Scientist: The surface in question, on a lytic transglycosylase domain-containing protein from Pseudomonadota, is formed by neighbouring helices and loops, with aromatic rings and prolines among charged side chains. A 64-residue minibinder covers it.

The target sequence is: MVRLHIVIAMMALLCEVGQAAPPLKIPPAYRQVADEYRVPPRLLFAIALTESGRRGKPWPWTMNVEGRPYYFPTRAAAENALRRWLTKNKQPDVGLMEVNWRYHRQKLQDHTKALDPWYNLRAGALILRQAYDATGDWWRAAGRYHSTTPSLASIYRQRVRRWWRRIEE

The starting binder is: DDDERNRRSYAKLYRKFSKKLKKRGKWTQREINILKALSKMANGDDDGDDYEEDRDLLTEYLFF

Here is the predicted structure of the unmutated complex.
């Protein structure tokens, strides 16, 4: 009993003290793609972390099917799963930016390119750019990236802003 | 096309990274390997024996 309480207290203390994590640096591809689509690189990277974050980093081999997230160890494993889901008429959110297959199929091109980090990040950046063109505001655009439903957009913006605050400009 | 756009992206990143390293003056082996991989990808060299290793290194450097 004492050992369990000590371990729990130590884990809880580490979580609560949660030393201010070092600022996250924007990886180079996000800066490049953000320039190409004229979107803020800090916001683009924050969305990637929100959508596919695993152990503090965006994970390109990520999909979500019907609300359930899947993380694959390799691109090949993710591509095989995507192909299988598409044959079952599932419409997954795909990859680094969790781009929806049904709504954004044209931006993803095909099942081999949809998971490619360059193609996926560019698809996400285009969606974000279009959301900004529609709203005139980057934080409304971030919410719209996820949903046009106000309550869902608001929750999503809070998740994105939490990552955004940790990112070094 | 998209493949050409990717090659141009690698070329631009090669120039930026090379300039950064030349200004700093000291390079790690990992940084040397990244620079070489960027050059290969910019030139469309995707049939070398180390293509998969170069691709994985660049994925980590560019997106993680």
């Amino acid at each position: 009993m004492v050992r369990l309480h000590i371990v729990i207290a130590m884990m809880a203390l580490l979580c609560e003290v949660g030393q201010a994590a070092p600022p996250l640096k924007i990886p180079p591809a996000y800066r490049q793609v953000a320039d190409e689509y004229r979107v803020p690189p800090r916001l683009l990277f924050a969305i990637a972390l929100t959508e596919s974050g695993r152990r503090g980093k965006p994970w390109p081999w990520t999909m979500n099917v019907e609300g359930r997230p899947y993380y694959f160890p390799t691109r090949a494993a993710a591509e095989n799963a995507l192909r299988r889901w598409l044959t079952k008429n599932k419409q997954p959110d795909v990859g680094l930016m969790e781009v929806n297959w049904r709504y954004h199929r044209q931006k993803l091109q095909d099942h081999t390119k949809a998971l490619d980090p360059w193609y996926n990040l560019r698809a996400g950046a285009l969606i974000l750019r279009q959301a900004y063109d529609a709203t005139g505001d980057w934080w409304r655009a971030a919410g719209r990236y996820h949903s046009t439903t106000p309550s869902l957009a608001s929750i999503y913006r809070q998740r994105v802003r939490r990552w955004w605050r940790r990112i070094e400009e | 096309d998209d493949d050409e756009r990717n090659r141009r992206s690698y070329a631009k990143l090669y120039r930026k990274f090379s300039k950064k390293l030349k200004k700093r003056g000291k390079w790690t082996q990992r940084e040397i390997n990244i620079l070489k991989a960027l050059s290969k990808m910019a030139n469309g060299d995707d049939d070398g024996d180390d293509y998969e290793e170069d691709r994985d290194l660049l994925t980590e450097y560019l997106f993680f």

Colleague: The binder's first helix lies along target Gln32, Trp118, Tyr119 and Arg122, while its C-terminal end reaches target Ala29, Trp59 and Pro117. All structures and binding changes here are computational predictions, not observations. Each mutant of the binder is compared with the parent, the best design so far.

Scientist: Does binding go up, down or stay flat after Tyr10Phe?

Colleague: Down in the prediction, so the parent stays. Tyr10, in the first helix, both rests against target Trp118 and hydrogen-bonds to it. Phenylalanine keeps the ring contact but lacks the hydroxyl, and losing that polar group may contribute.

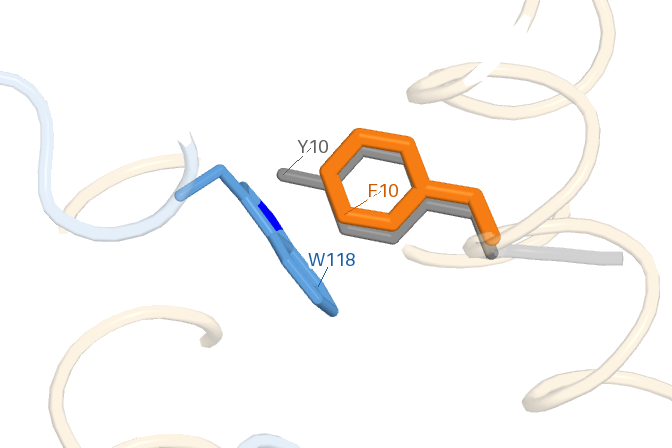
Tyr10Phe beside target Trp118, with the old side chain gray, the new one orange and target residues blue. Only one of the repeated predictions is pictured each time, with dashes for its possible hydrogen bonds; the text follows the consensus of the predictions, so the two can differ.

Scientist: Is Phe64Trp affinity-enhancing, affinity-reducing or neutral?

Colleague: Neutral in the model, so it isn't kept. The terminal Phe64 lies against target Trp59 and Pro60. Tryptophan adds contact with target Lys57 and a hydrogen bond to the Pro58 backbone, with no evident benefit.

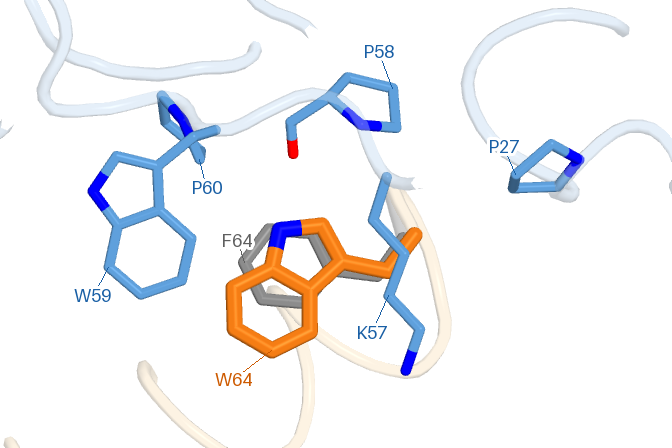
Phe64Trp near target Lys57, Pro58, Trp59 and Pro60.

Scientist: What's Leu13Ala likely to do to binding?

Colleague: It's predicted to enhance it, and this becomes the parent. Leu13 sits against target Gln32 and Trp118, whereas alanine only grazes Gln32. Binder Asn6 gains contacts with target Asp116 and Tyr119, and binder Asp2 forms a salt bridge to target Lys113, though a few contacts elsewhere disappear. The smaller side chain may let the first helix settle differently.

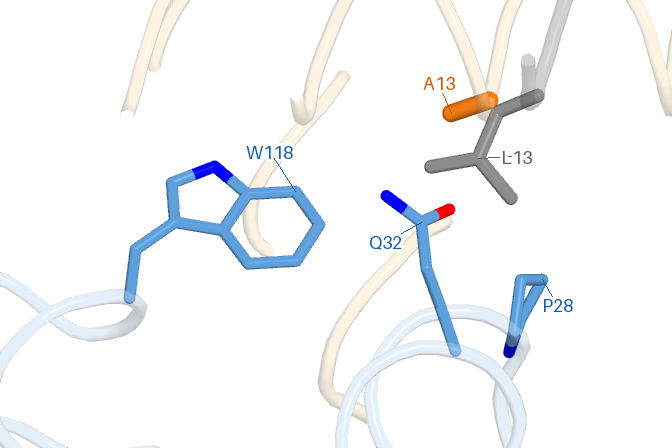
Leu13Ala near target Pro28, Gln32 and Trp118.

Scientist: Up, down or flat after Lys19Ala?

Colleague: Predicted flat, and not retained. Further along the first helix, neither side chain has lasting contact with the target.

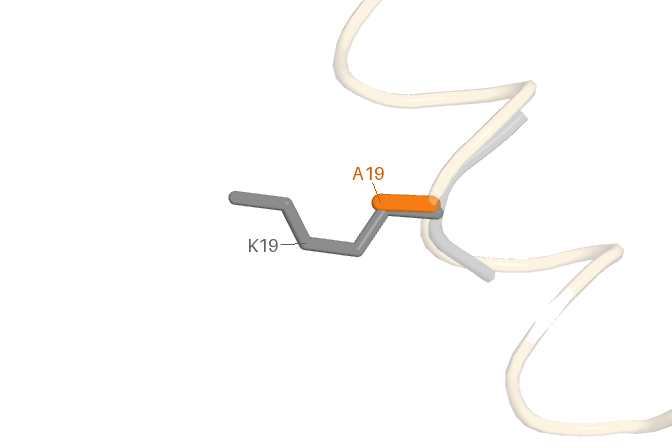
Lys19Ala, with no target residue close enough to draw.

Scientist: How would you classify Trp27Ala+Phe64Met?

Colleague: As affinity-enhancing in the prediction, and both mutations carry forward. Loop position 27 makes no regular target contact either way. Flexible, nonpolar methionine meets target Trp59 and Pro60 just as phenylalanine does. The contacts don't explain the gain, and neither mutation can be credited alone.

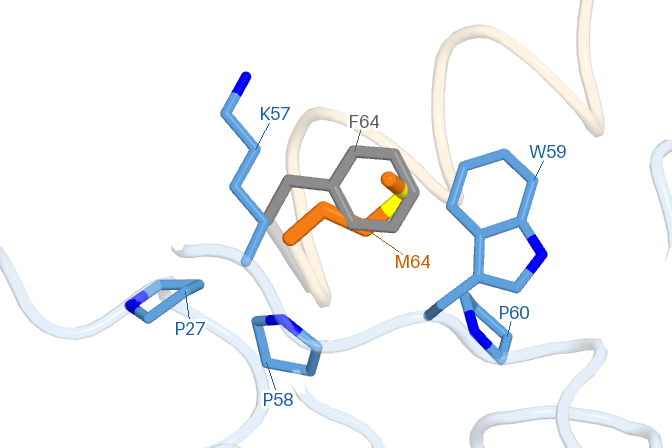
Phe64Met near target Trp59 and Pro60.

Scientist: What's the likely effect of Asp3Ala+Asn6Lys?

Colleague: Likely nothing, by the model, so the parent stands. Position 3 only brushes target Tyr119 before and after. Lysine at 6 stays against target Trp118 and Tyr119, but trades asparagine's hydrogen bonds to target Asp116 and Arg122 for a salt bridge with Asp116. Those changes may offset each other.

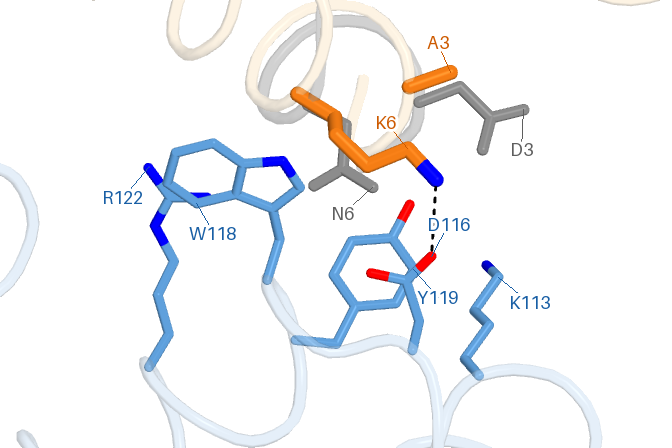
Asp3Ala+Asn6Lys near target Asp116, Trp118, Tyr119 and Arg122.

Scientist: Which way does binding go with Arg55Thr?

Colleague: It's predicted to stay flat, so arginine remains. Arg55, in the third helix, lies near target Arg75. Threonine removes that pairing of positive charges and adds no contact, suggesting that any repulsion costs little.

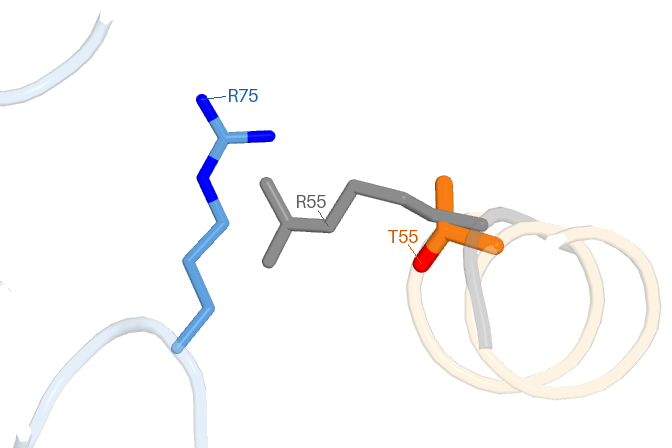
Arg55Thr near target Arg75.

Scientist: Is Met41Phe enhancing, reducing or neutral?

Colleague: Computed as neutral, and set aside. Neither residue engages the target from this spot in the second helix. Binder Arg55 no longer sits close to target Arg75, again without apparent benefit.

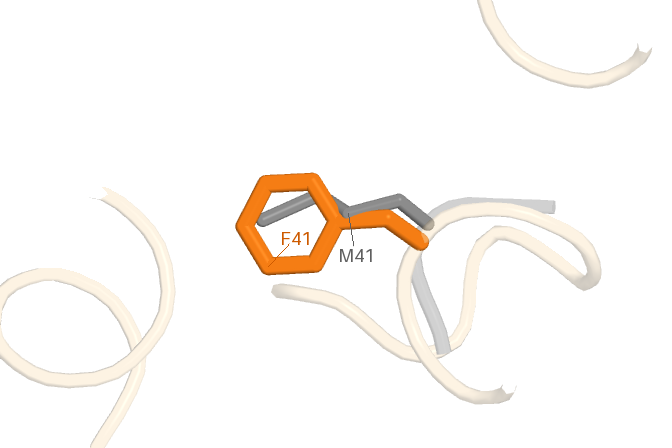
Met41Phe, with no target residue in drawing range.

Scientist: What's Lys36Arg+Asp50Thr likely to do?

Colleague: No effect is expected, and the parent is unchanged. One keeps a positive charge in the second helix, the other removes a negative charge from a loop, and neither position holds on to the target before or after.

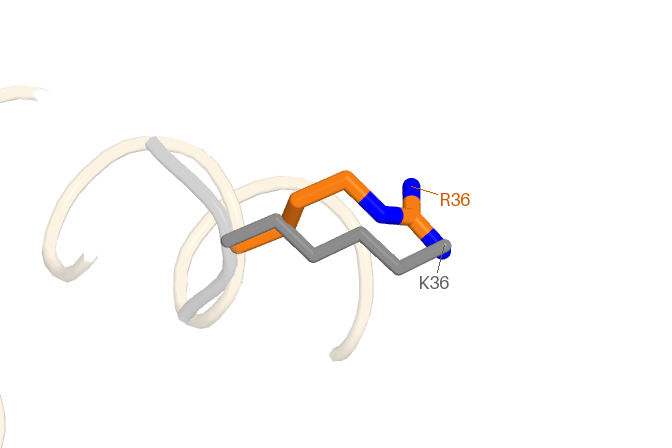
Lys36Arg, with no target residue near enough to show.

Scientist: Up, down or flat for Asp2Tyr+Phe63Met?

Colleague: Far down in the prediction, so both are dropped. Phe63 nestles among target Ala29, Leu96, Pro117, Trp118 and Leu121, with a backbone hydrogen bond to Tyr30. Methionine instead lies against target Trp59 and Pro60. Position 2 gives up target Tyr119 for Gln109, and the whole binder shifts. Vacating the hydrophobic pocket is a plausible cause, but the two effects aren't separated.

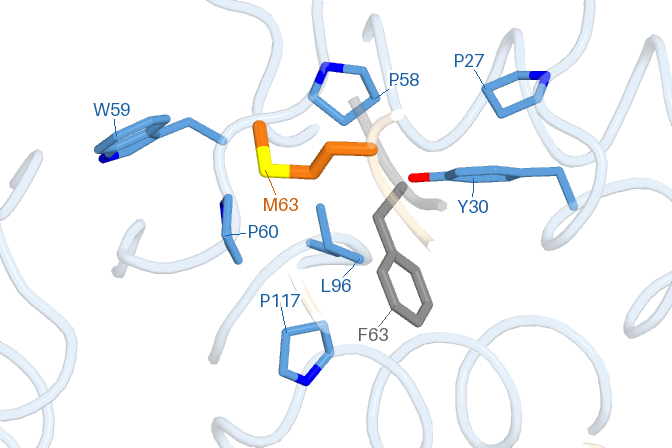
Phe63Met near target Tyr30, Trp59, Pro60, Leu96 and Pro117.

Scientist: How would you classify Lys19Ala on the present parent?

Colleague: Neutral again by prediction, and not adopted. Position 19 still forms no stable contact with the target.

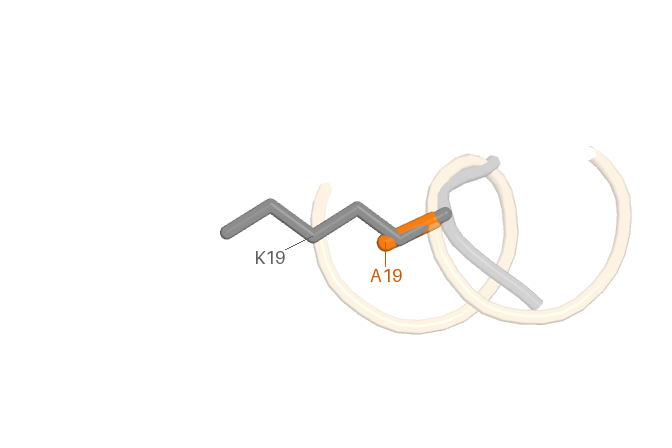
Lys19Ala, with no target residue close enough to appear.

Scientist: What's Asp2Trp+Tyr10Arg likely to do to binding?

Colleague: It's expected to diminish it greatly, so the parent holds. Tryptophan at 2 lies against target Tyr119 and Arg122 but loses the backbone hydrogen bond to Tyr119. Arginine at 10 hardly reaches target Trp118, giving up tyrosine's ring contact and hydrogen bond. Either mutation could be responsible, and new bonds from binder Asp3 to target Lys113 and Tyr119 apparently don't compensate.

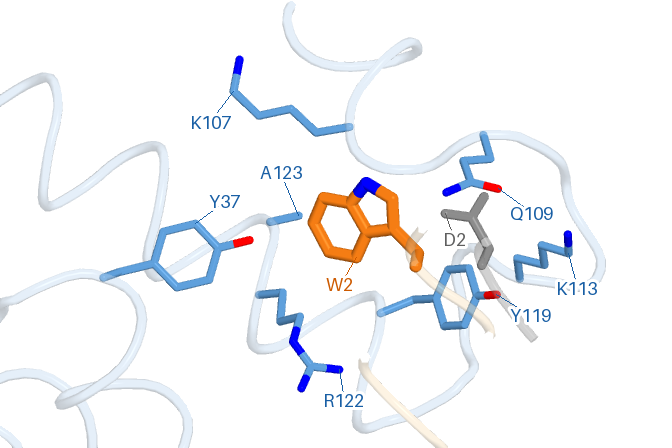
Asp2Trp near target Gln109, Lys113, Tyr119 and Arg122.

Scientist: Does Ser18Ala send binding up, down or neither?

Colleague: Neither, according to the model, so serine stays. The hydroxyl it removes from the first helix has no regular partner on the target, and alanine finds none either.

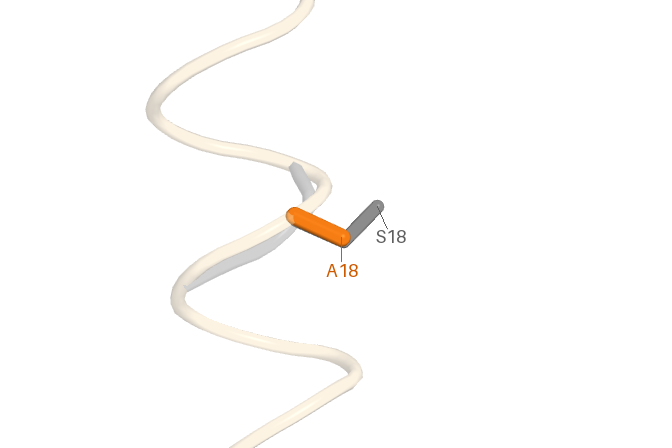
Ser18Ala, with no target residue nearby to draw.

Scientist: Enhancing, reducing or neutral for Tyr10Trp?

Colleague: Predicted neutral, so tyrosine is kept. Tryptophan rests on target Trp118 without the hydrogen bond, and binder Leu62 regains contact with target Pro28. That bond therefore seems dispensable. The larger ring may compensate where phenylalanine cannot, although the two are compared with different parents.

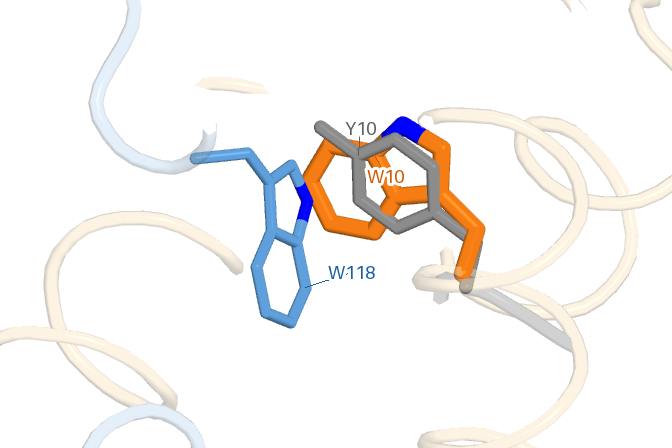
Tyr10Trp beside target Trp118.

Scientist: What's the likely result of Ala13Ser+Arg55Pro?

Colleague: Binding is predicted to be much weaker, and neither mutation is kept. Serine gains a hydrogen bond to target Gln32, while proline removes the positive charge near target Arg75, so the contacts don't explain the loss. Since threonine is tolerated at 55, I suspect proline disrupts the third helix, which leads to binder Phe63. The serine can't be ruled out, though.

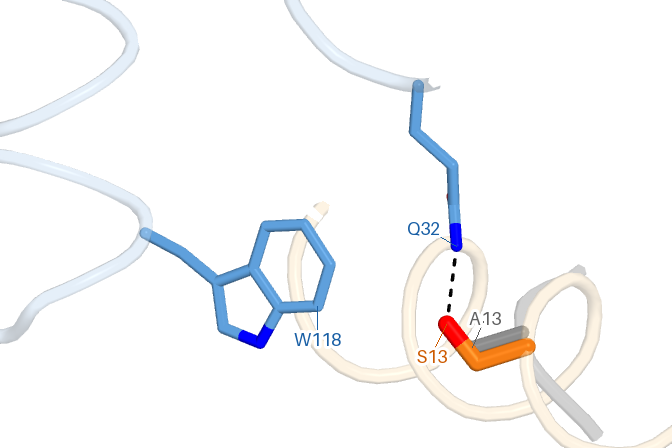
Ala13Ser near target Gln32 and Trp118.

Scientist: Up, down or flat after Leu62Glu+Phe63His?

Colleague: Sharply down by prediction, and the parent stays. Leu62 normally leans on target Trp118 and shares a backbone hydrogen bond with target Ala29, while Phe63 fills the adjacent pocket. The mutant can't be placed reliably, so its contacts are unknown. A charge and a polar ring probably suit this hydrophobic patch poorly, though their shares are unresolved.

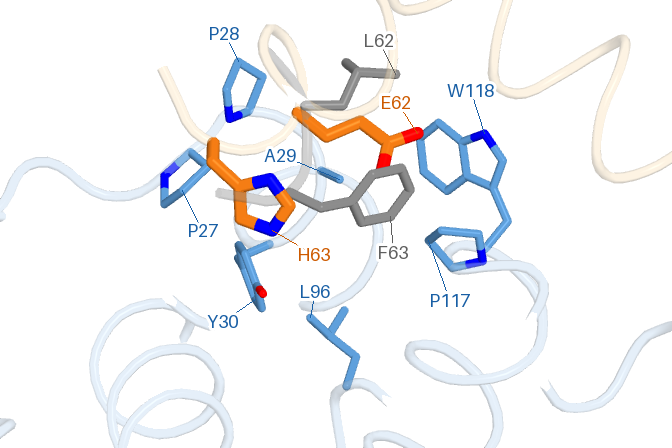
Leu62Glu+Phe63His, laid onto the parent's pose, near target Ala29, Leu96, Pro117 and Trp118.

Scientist: Which design comes out best overall?

Colleague: The one carrying Leu13Ala+Trp27Ala+Phe64Met. It is predicted to bind far better than the start, with a confidently modelled interface.

Its sequence is: DDDERNRRSYAKAYRKFSKKLKKRGKATQREINILKALSKMANGDDDGDDYEEDRDLLTEYLFM

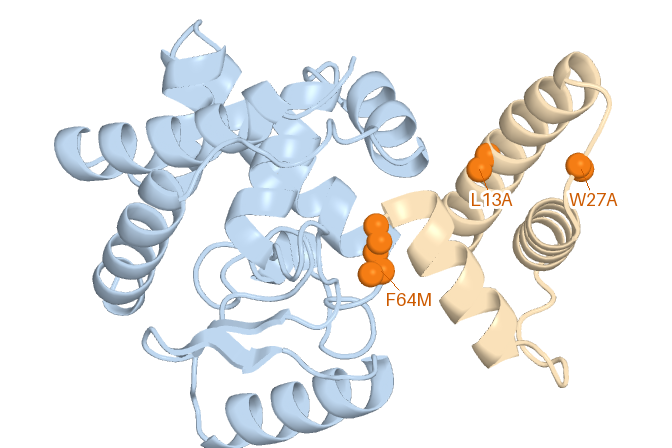
The final complex, with the target pale blue, the binder pale orange and side chains that differ from the start as orange spheres.

Scientist: So what does this target want from a binder?

Colleague: The predictions favor two anchoring regions. At the binder's C-terminal end, keep Phe63 in the hydrophobic pocket, Leu62 on target Trp118 and Tyr61 on target Pro28. Position 64 accepts methionine or an aromatic ring against target Trp59 and Pro60.

In the first helix, they favor tyrosine or tryptophan at 10 against target Trp118, and a small alanine at 13. Polar binder residues complete that face: Arg5 pairs with target Glu36, Lys12 with target Asp35, Asn6 with target Asp116 and Arg122, and Ser9 with target Gln32 and Arg122. Of those four, only Asn6 is varied.

They argue against phenylalanine at 10. On evidence from paired mutations only, also avoid bulky rings at 2, arginine at 10, polar replacements at 62 and 63, methionine at 63, and proline in the third helix. An extra contact alone is no assurance of better predicted binding.